The target was an NAD(FAD)-dependent dehydrogenase from Eubacteriales, possibly just one domain of it. Its binding site combined an exposed strand with neighbouring helices and loops.

Target sequence: MMQREITCIGCPMGCNLIVQIENGEVVNVSGNSCKIGIDHAKKECTNPTRIVTTTFPVLNGIYPRVAVKTAEAIPKYKIEECMKALKDVAVTAPISRGDILFRNIVQTGINIVATQSVAKK

Starting binder sequence: SGFIYVEYPNFVMPVDPKAMVDMAKEDGLEAAKEMLRIMFDEVIKDNPEYAEELRKSLEEAIKMVEEEAQ

Modelled complex:
């Protein structure tokens, strides 16, 4: 049996949770004030995922960069590989909000999309 | 040359402070501040429960860029 102590940050309460893990599965969570704390503990201890938000350089745009995000949350352990894969990416205006700017980031099947529009100069 | 990772339970925002300072020097301080506002506003829209904390972080990021670029 393995125990982890984590802080619930899905709500203002910030509960300290004790998570018991057997065979890679959460079997008990204590210290929670609500179901959000239980769901957070299960996800964080087994398969933490994050939406990654960043910017790309823009060529020939009215802004020099565009805000982007992963269309879905990706595994946390892939985030550094994700940033490495994006290091030299640049995109050309015009860009419309929702455009796919990078496909299948780090073999997740998840695309990176624009969260803003950038008109061309 | 490394990212600063601003991490929350459901999202992470890798920030490149050198890129923002370079933008301020090359394209003007207001352009860099506007890019920071856009980036943070998009995250706040999706995560309103963290809005106060994120706005405070935005003001700190703007101040850092102002100090480093001037």
């Amino acid at each position: 049996m393995m125990q982890r102590e984590i802080t619930c940050i899905g709500c203002p309460m910030g509960c300290n949770l004790i998570v018991q893990i057997e065979n890679g599965e959460v079997v008990n969570v204590s210290g929670n004030s609500c179901k959000i704390g239980i769901d957070h503990a299960k996800k964080e201890c087994t398969n933490p995922t994050r939406i990654v938000t960043t910017t790309f350089p823009v060529l020939n745009g009215i802004y020099p960069r565009v805000a982007v995000k992963t269309a879905e949350a990706i595994p946390k352990y892939k985030i550094e590989e994700c940033m490495k894969a994006l290091k030299d990416v640049a995109v050309t205006a015009p860009i419309s909000r929702g455009d796919i700017l990078f496909r299948n980031i780090v073999q997740t099947g998840i695309n990176i999309v624009a969260t803003q529009s950038v008109a061309k100069k | 040359s490394g990212f600063i990772y601003v991490e929350y339970p459901n999202f992470v925002m890798p920030v490149d402070p050198k890129a923002m300072v370079d933008m301020a020097k090359e394209d003007g301080l207001e352009a860099a501040k506007e890019m920071l506002r856009i980036m943070f506003d998009e995250v706040i829209k999706d995560n309103p429960e963290y809005a106060e904390e994120l706005r405070k972080s935005l003001e700190e990021a703007i101040k850092m860029v102002e100090e480093e670029a001037q």

The starting binder, a 70-residue minibinder, paired its second strand with the target's strand around I51 to T53. Its first strand reached the target's R50 and the helical residues K76, I79 and M83, while its helices lay against a surface that included the target's T55, P64 and R65. All structures and effects described here were computed from models of the interface, and none was measured.

## Step 1: F11L

F11L was predicted to impair binding severely. The binder's F11, on its second strand, had rested against the target's I51. Leucine kept the hydrophobic character but replaced a flat ring with a branched chain, and the binder could no longer be placed with confidence. The edit was dropped.

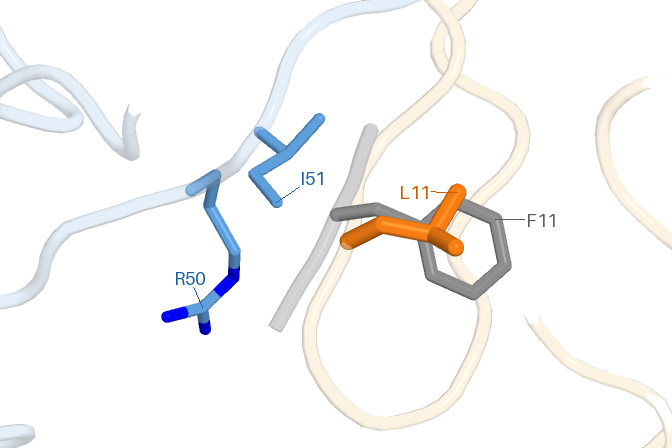
F11L is shown near the target's R50 and I51, with the old side chain gray, the new one orange and target residues blue. These views use one predicted model apiece and draw its polar contacts as dashes; the description keeps to bonds found in a majority of the models.

## Step 2: Y50H

Y50H came out behind in the prediction. The binder's Y50, in a loop, had only grazed the target's G10, and the smaller histidine found no lasting contact. So marginal a touch explained little of the setback. Tyrosine stayed.

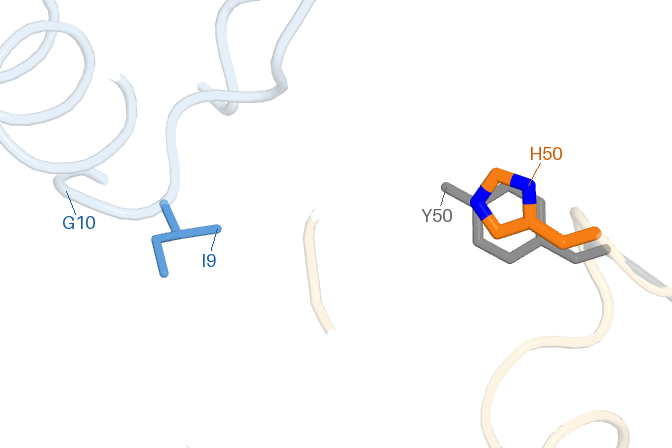
Y50H is shown with the target's I9 and G10.

## Step 3: F11Y

F11Y was expected to hurt binding badly. Tyrosine preserved the ring that had lain on the target's I51 and added only a hydroxyl, yet no reliable binding pose emerged. The hydroxyl may have lacked room or a partner, though the model could not show this. The working design was unchanged.

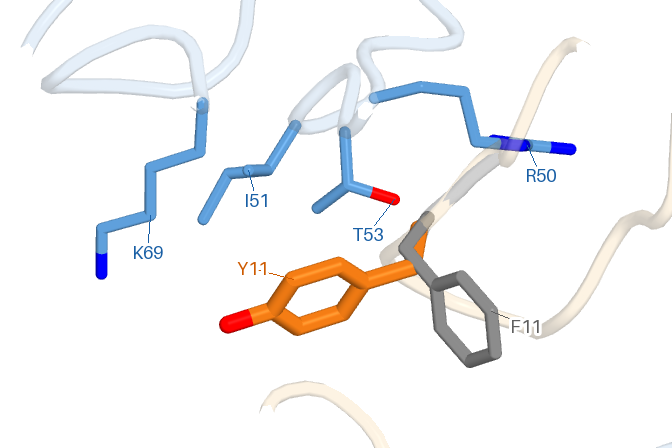
F11Y is shown among the target's R50, I51, T53 and K69.

## Step 4: F11H

With F11H, the binder came out behind in the prediction. Histidine's smaller, polar ring still sat against the target's I51. Elsewhere, the binder's Y5 lost its packing on the target's I79, and the binder's D46 lost its salt bridge to the target's K69. These distant losses suggested a shift in how the binder sat, and phenylalanine was retained.

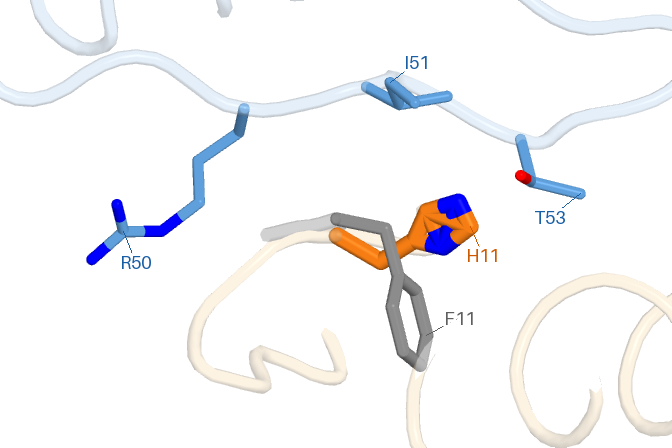
F11H appears beside the target's R50, I51 and T53.

## Step 5: P14A

P14A was predicted to improve binding greatly. The binder's P14, on the second strand, had packed against the target's V52 and M83. Alanine kept the M83 contact and added backbone hydrogen bonding to the target's T53 and T54.

Proline has no backbone NH to donate and restricts the shape of a strand, so replacing it probably let the pairing between binder and target extend further. That apparently outweighed the loss of packing on the target's V52, from both this position and the binder's V12. A14 entered the working design.

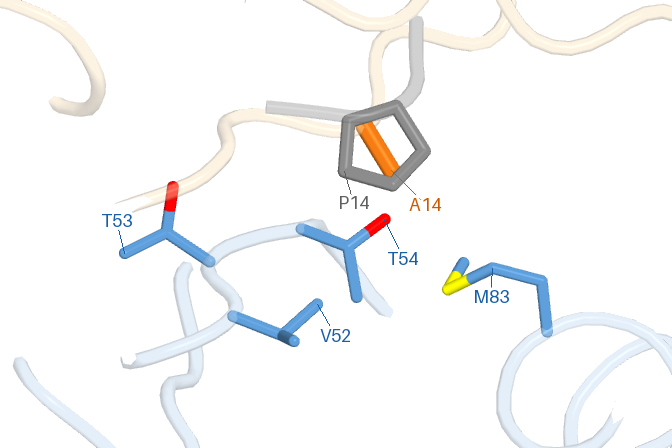
P14A is shown with the target's V52, T53, T54 and M83.

## Step 6: Y8Q

The prediction put Y8Q behind the working design. Position 8, on the binder's first strand, hydrogen-bonded to the target's R50 through its backbone with either side chain. The losses fell on the binder's second helix: M35 left the target's T55, E42 left the target's T115, and D46 lost its salt bridge to the target's K69. Tyrosine may have helped hold the binder in shape, and it was kept.

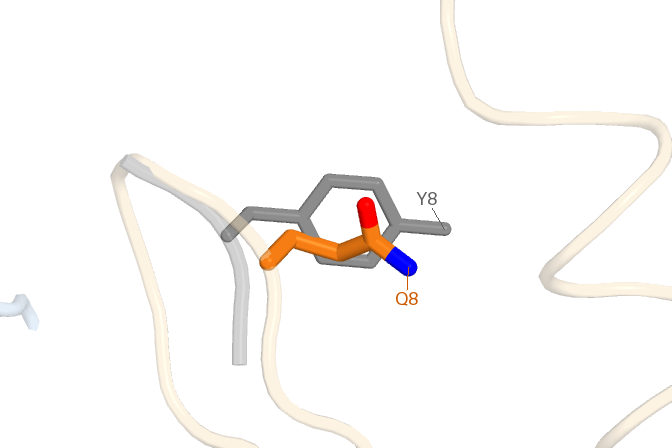
Y8Q is shown with no target residue near enough to draw.

## Step 7: F3Y, M23L and D41N

Together, F3Y, M23L and D41N were expected to help binding. In the binder's opening loop, tyrosine packed on the target's M83 as phenylalanine had. On its first helix, leucine kept methionine's contact with the target's P64 but no longer reached the target's R65. D41N removed a negative charge from the second helix, where neither residue steadily touched the target.

These contacts offered no clear reason for the gain, and no edit could be credited alone. All three were carried forward.

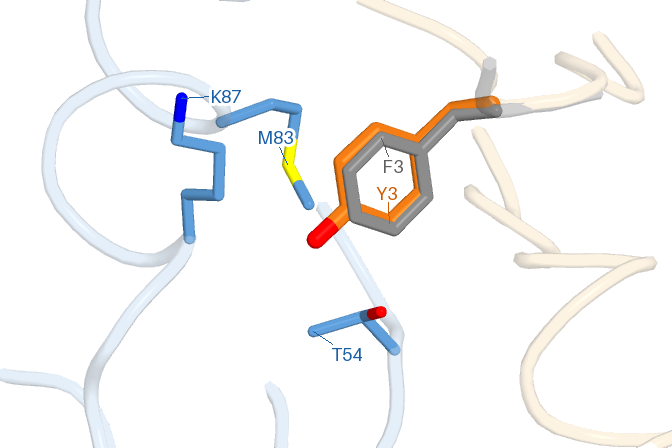
F3Y is shown near the target's T54, M83 and K87.

## Step 8: V12A, A19L and D27L

The combination of V12A, A19L and D27L came out far behind in the prediction, with no dependable pose. The binder's V12 had paired through its backbone with the target's I51 and T53 and packed on the target's I79. On the first helix, the binder's A19 and D27 had merely brushed the target's R65 and P64, respectively.

Alanine is smaller than valine and less inclined to form strands, so it may have weakened the pairing, but either bulky leucine could also have been responsible. None was kept.

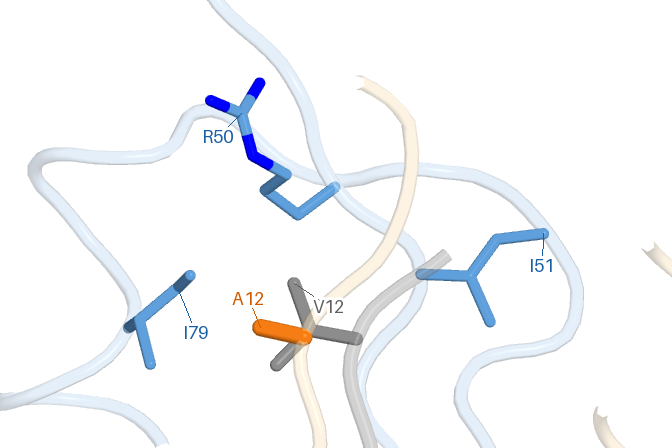
V12A is shown with the target's R50, I51 and I79.

## Step 9: Y8L

Y8L was predicted to impair binding. The binder's backbone hydrogen bond from this position to the target's R50 faded to a light touch. Although the binder's F11 gained packing on the target's T53, the salt bridge from the binder's D46 to the target's K69 disappeared, as it had with Y8Q. Since polar and aliphatic replacements both fell short, the aromatic ring plausibly had a structural role, and Y8 remained.

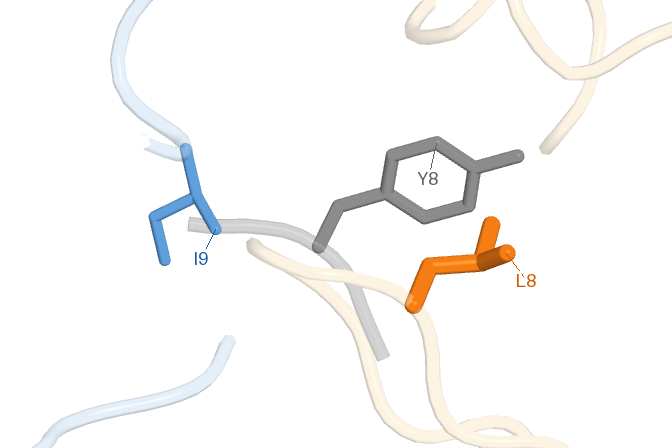
Y8L appears with the target's I9.

## Step 10: K45R

K45R left predicted binding about the same. The binder's K45, on the second helix, sat close to the target's positively charged R97. Arginine preserved that meeting of like charges, which may be why little changed. The working design kept lysine.

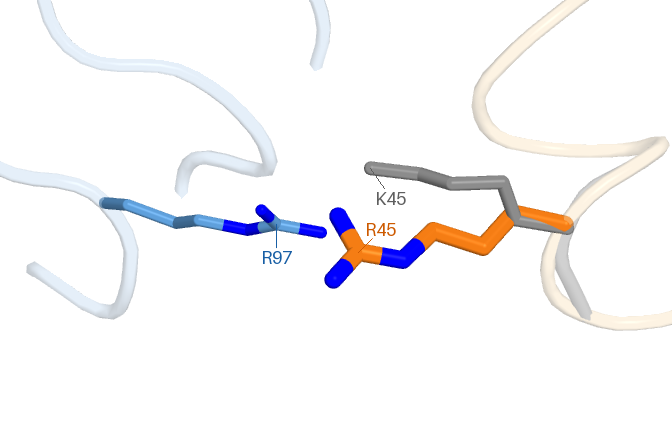
K45R is shown near the target's R97, with the old binder laid onto the new pose.

## Step 11: V6I

V6I came out ahead in the prediction. Neither residue at this position on the binder's first strand made steady contact with the target, so any benefit was probably indirect. Isoleucine shares valine's preference for strands, and its extra carbon may have filled the binder's own structure better. I6 joined the working design.

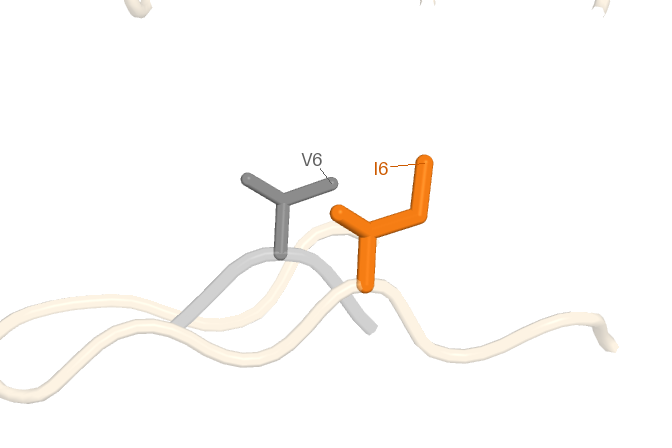
V6I is shown with no target residue within drawing range.

## Step 12: Y3F, V12S and K45E

Applied together, Y3F, V12S and K45E were expected to hurt binding considerably. The binder's restored F3 still lay on the target's M83. Serine kept the backbone pairing with the target's I51 and T53 but lost valine's packing on the target's R50 and I79. Glutamate removed the like charge near the target's R97 without forming a steady contact of its own.

The binder's Y5 gained packing on the target's I79, while the binder's E7 lost its salt bridge to the target's K76. Shrinking V12 was a plausible cause, in line with step 8, but neither step isolated it. All three edits were discarded.

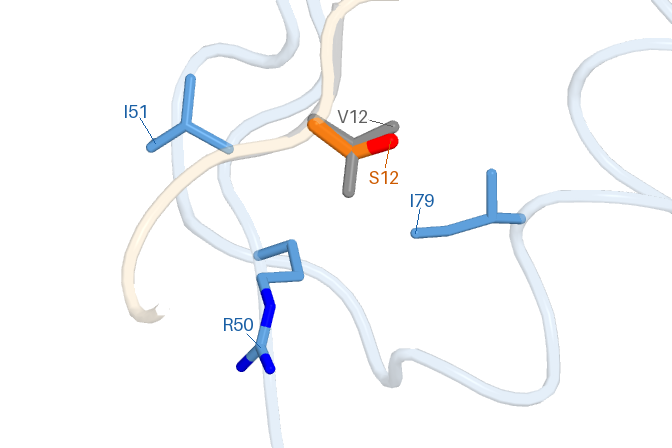
V12S is shown beside the target's R50, I51 and I79.

## Step 13: N10Y

N10Y fell behind in the prediction. In the loop before the binder's second strand, tyrosine kept asparagine's backbone pairing with the target's I51 and added packing on the target's I9. The binder's Y5 also picked up the target's I79. These gains did not explain the outcome. Asparagine readily adopts the backbone shapes of tight turns and may simply have suited the loop better, so it stayed.

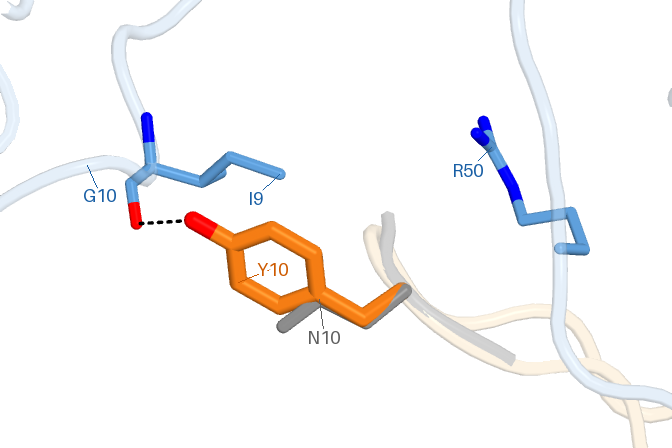
N10Y is shown with the target's I9, G10 and R50.

## Step 14: F11M

A large impairment of binding was predicted for F11M. The flexible methionine packed on the target's I51 just as the binder's phenylalanine had, so the contacts left the drop unexplained. Hydrophobic contact with that residue was apparently not enough, and the edit was rejected.

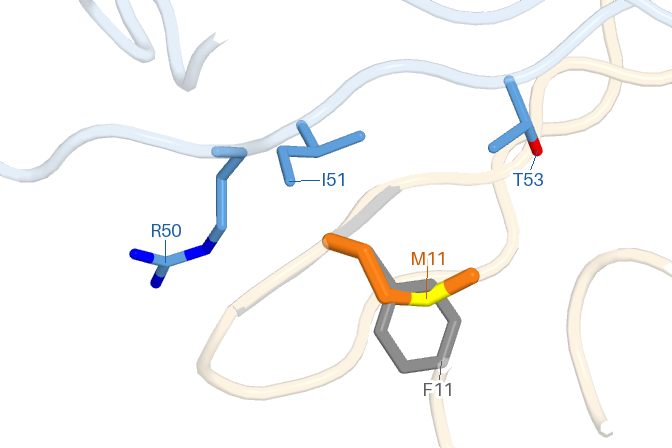
F11M appears among the target's R50, I51 and T53.

## Step 15: F11G

F11G came out roughly level in the prediction. Glycine only skimmed the target's R50 and I51, and the interface rearranged. The binder's V12 gained packing on the target's V52, and the binder's M13 and M39 gained it on the target's T53. In exchange, the target's R50 lost its salt bridge, backbone hydrogen bond and packing with the binder's E7, Y8 and V12, respectively.

A ring at position 11 was therefore not essential. Perhaps removing the side chain allowed a compensating fit that the larger replacements could not reach. With no gain, F11 was kept.

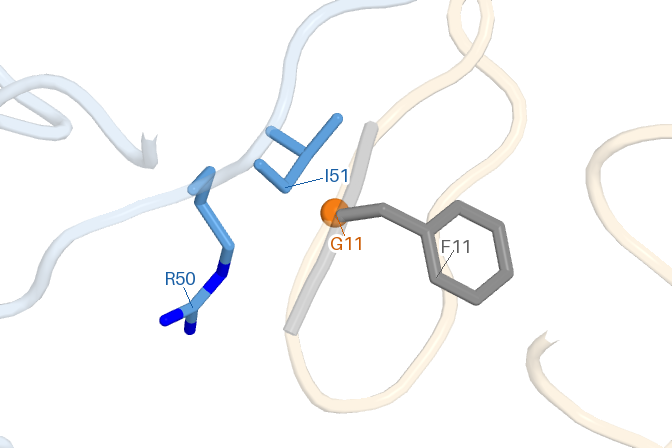
F11G is shown next to the target's R50 and I51.

## Step 16: Y5H

Y5H was expected to hurt binding sharply. The binder's Y5, on the first strand, had hydrogen-bonded to the target's E80 and packed against both E80 and M83. Histidine made only glancing contact with the target's I79 and M83, and the binder's P9 lost its packing on the target's I9. The shorter ring probably could not cover the helix surface and reach the glutamate as tyrosine did. Y5 was retained.

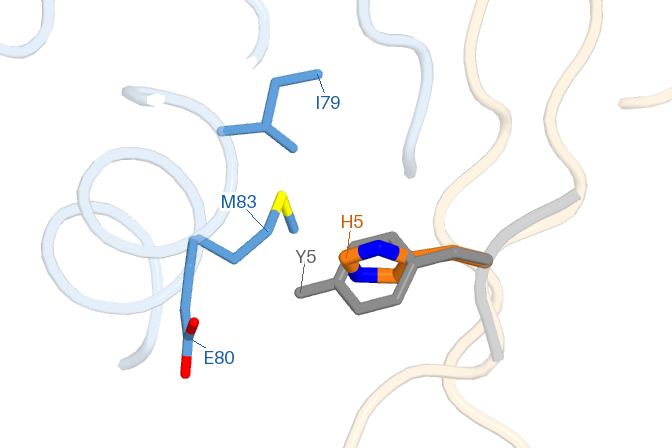
Y5H is shown with the target's I79, E80 and M83.

## The resulting design

The best design was the one reached in step 11, carrying F3Y, V6I, P14A, M23L and D41N. It came out far ahead of the starting binder in the prediction, with a confidently modelled interface.

Final binder sequence: SGYIYIEYPNFVMAVDPKAMVDLAKEDGLEAAKEMLRIMFNEVIKDNPEYAEELRKSLEEAIKMVEEEAQ

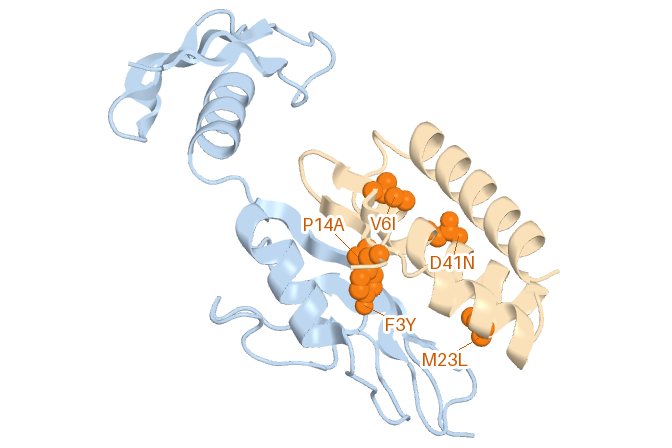
The whole final complex is shown with the target pale blue, the binder pale orange and the side chains that differ from the start as orange spheres.

## What the target wanted

The predictions favored a binder strand paired along the target's I51 to T54, through the backbones of binder residues 10, 12 and 14. Alanine served much better than proline at position 14. Valine at 12 added hydrophobic packing on the target's R50 and I79, and smaller residues there fared poorly, though only in combined edits. At 11, phenylalanine was favored over leucine, tyrosine, methionine and histidine, and only glycine matched it.

Against the target's helix at E80 and M83, the models favored tyrosine at binder position 5, with another aromatic at 3. The binder's acidic E7 met the target's R50 and K76, its E42 met R97, and its D46 met K69. Hydrophobic side chains at binder positions 20, 23, 35, 39 and 43 covered the target's T53 to T55, P64, R65 and A67.

The predictions also favored the binder's I6, Y8, N10 and Y50, whose side chains did little visible work at the interface. They argued against swapping such residues on contacts alone, against shortening Y5, and against a proline that interrupted the strand pairing.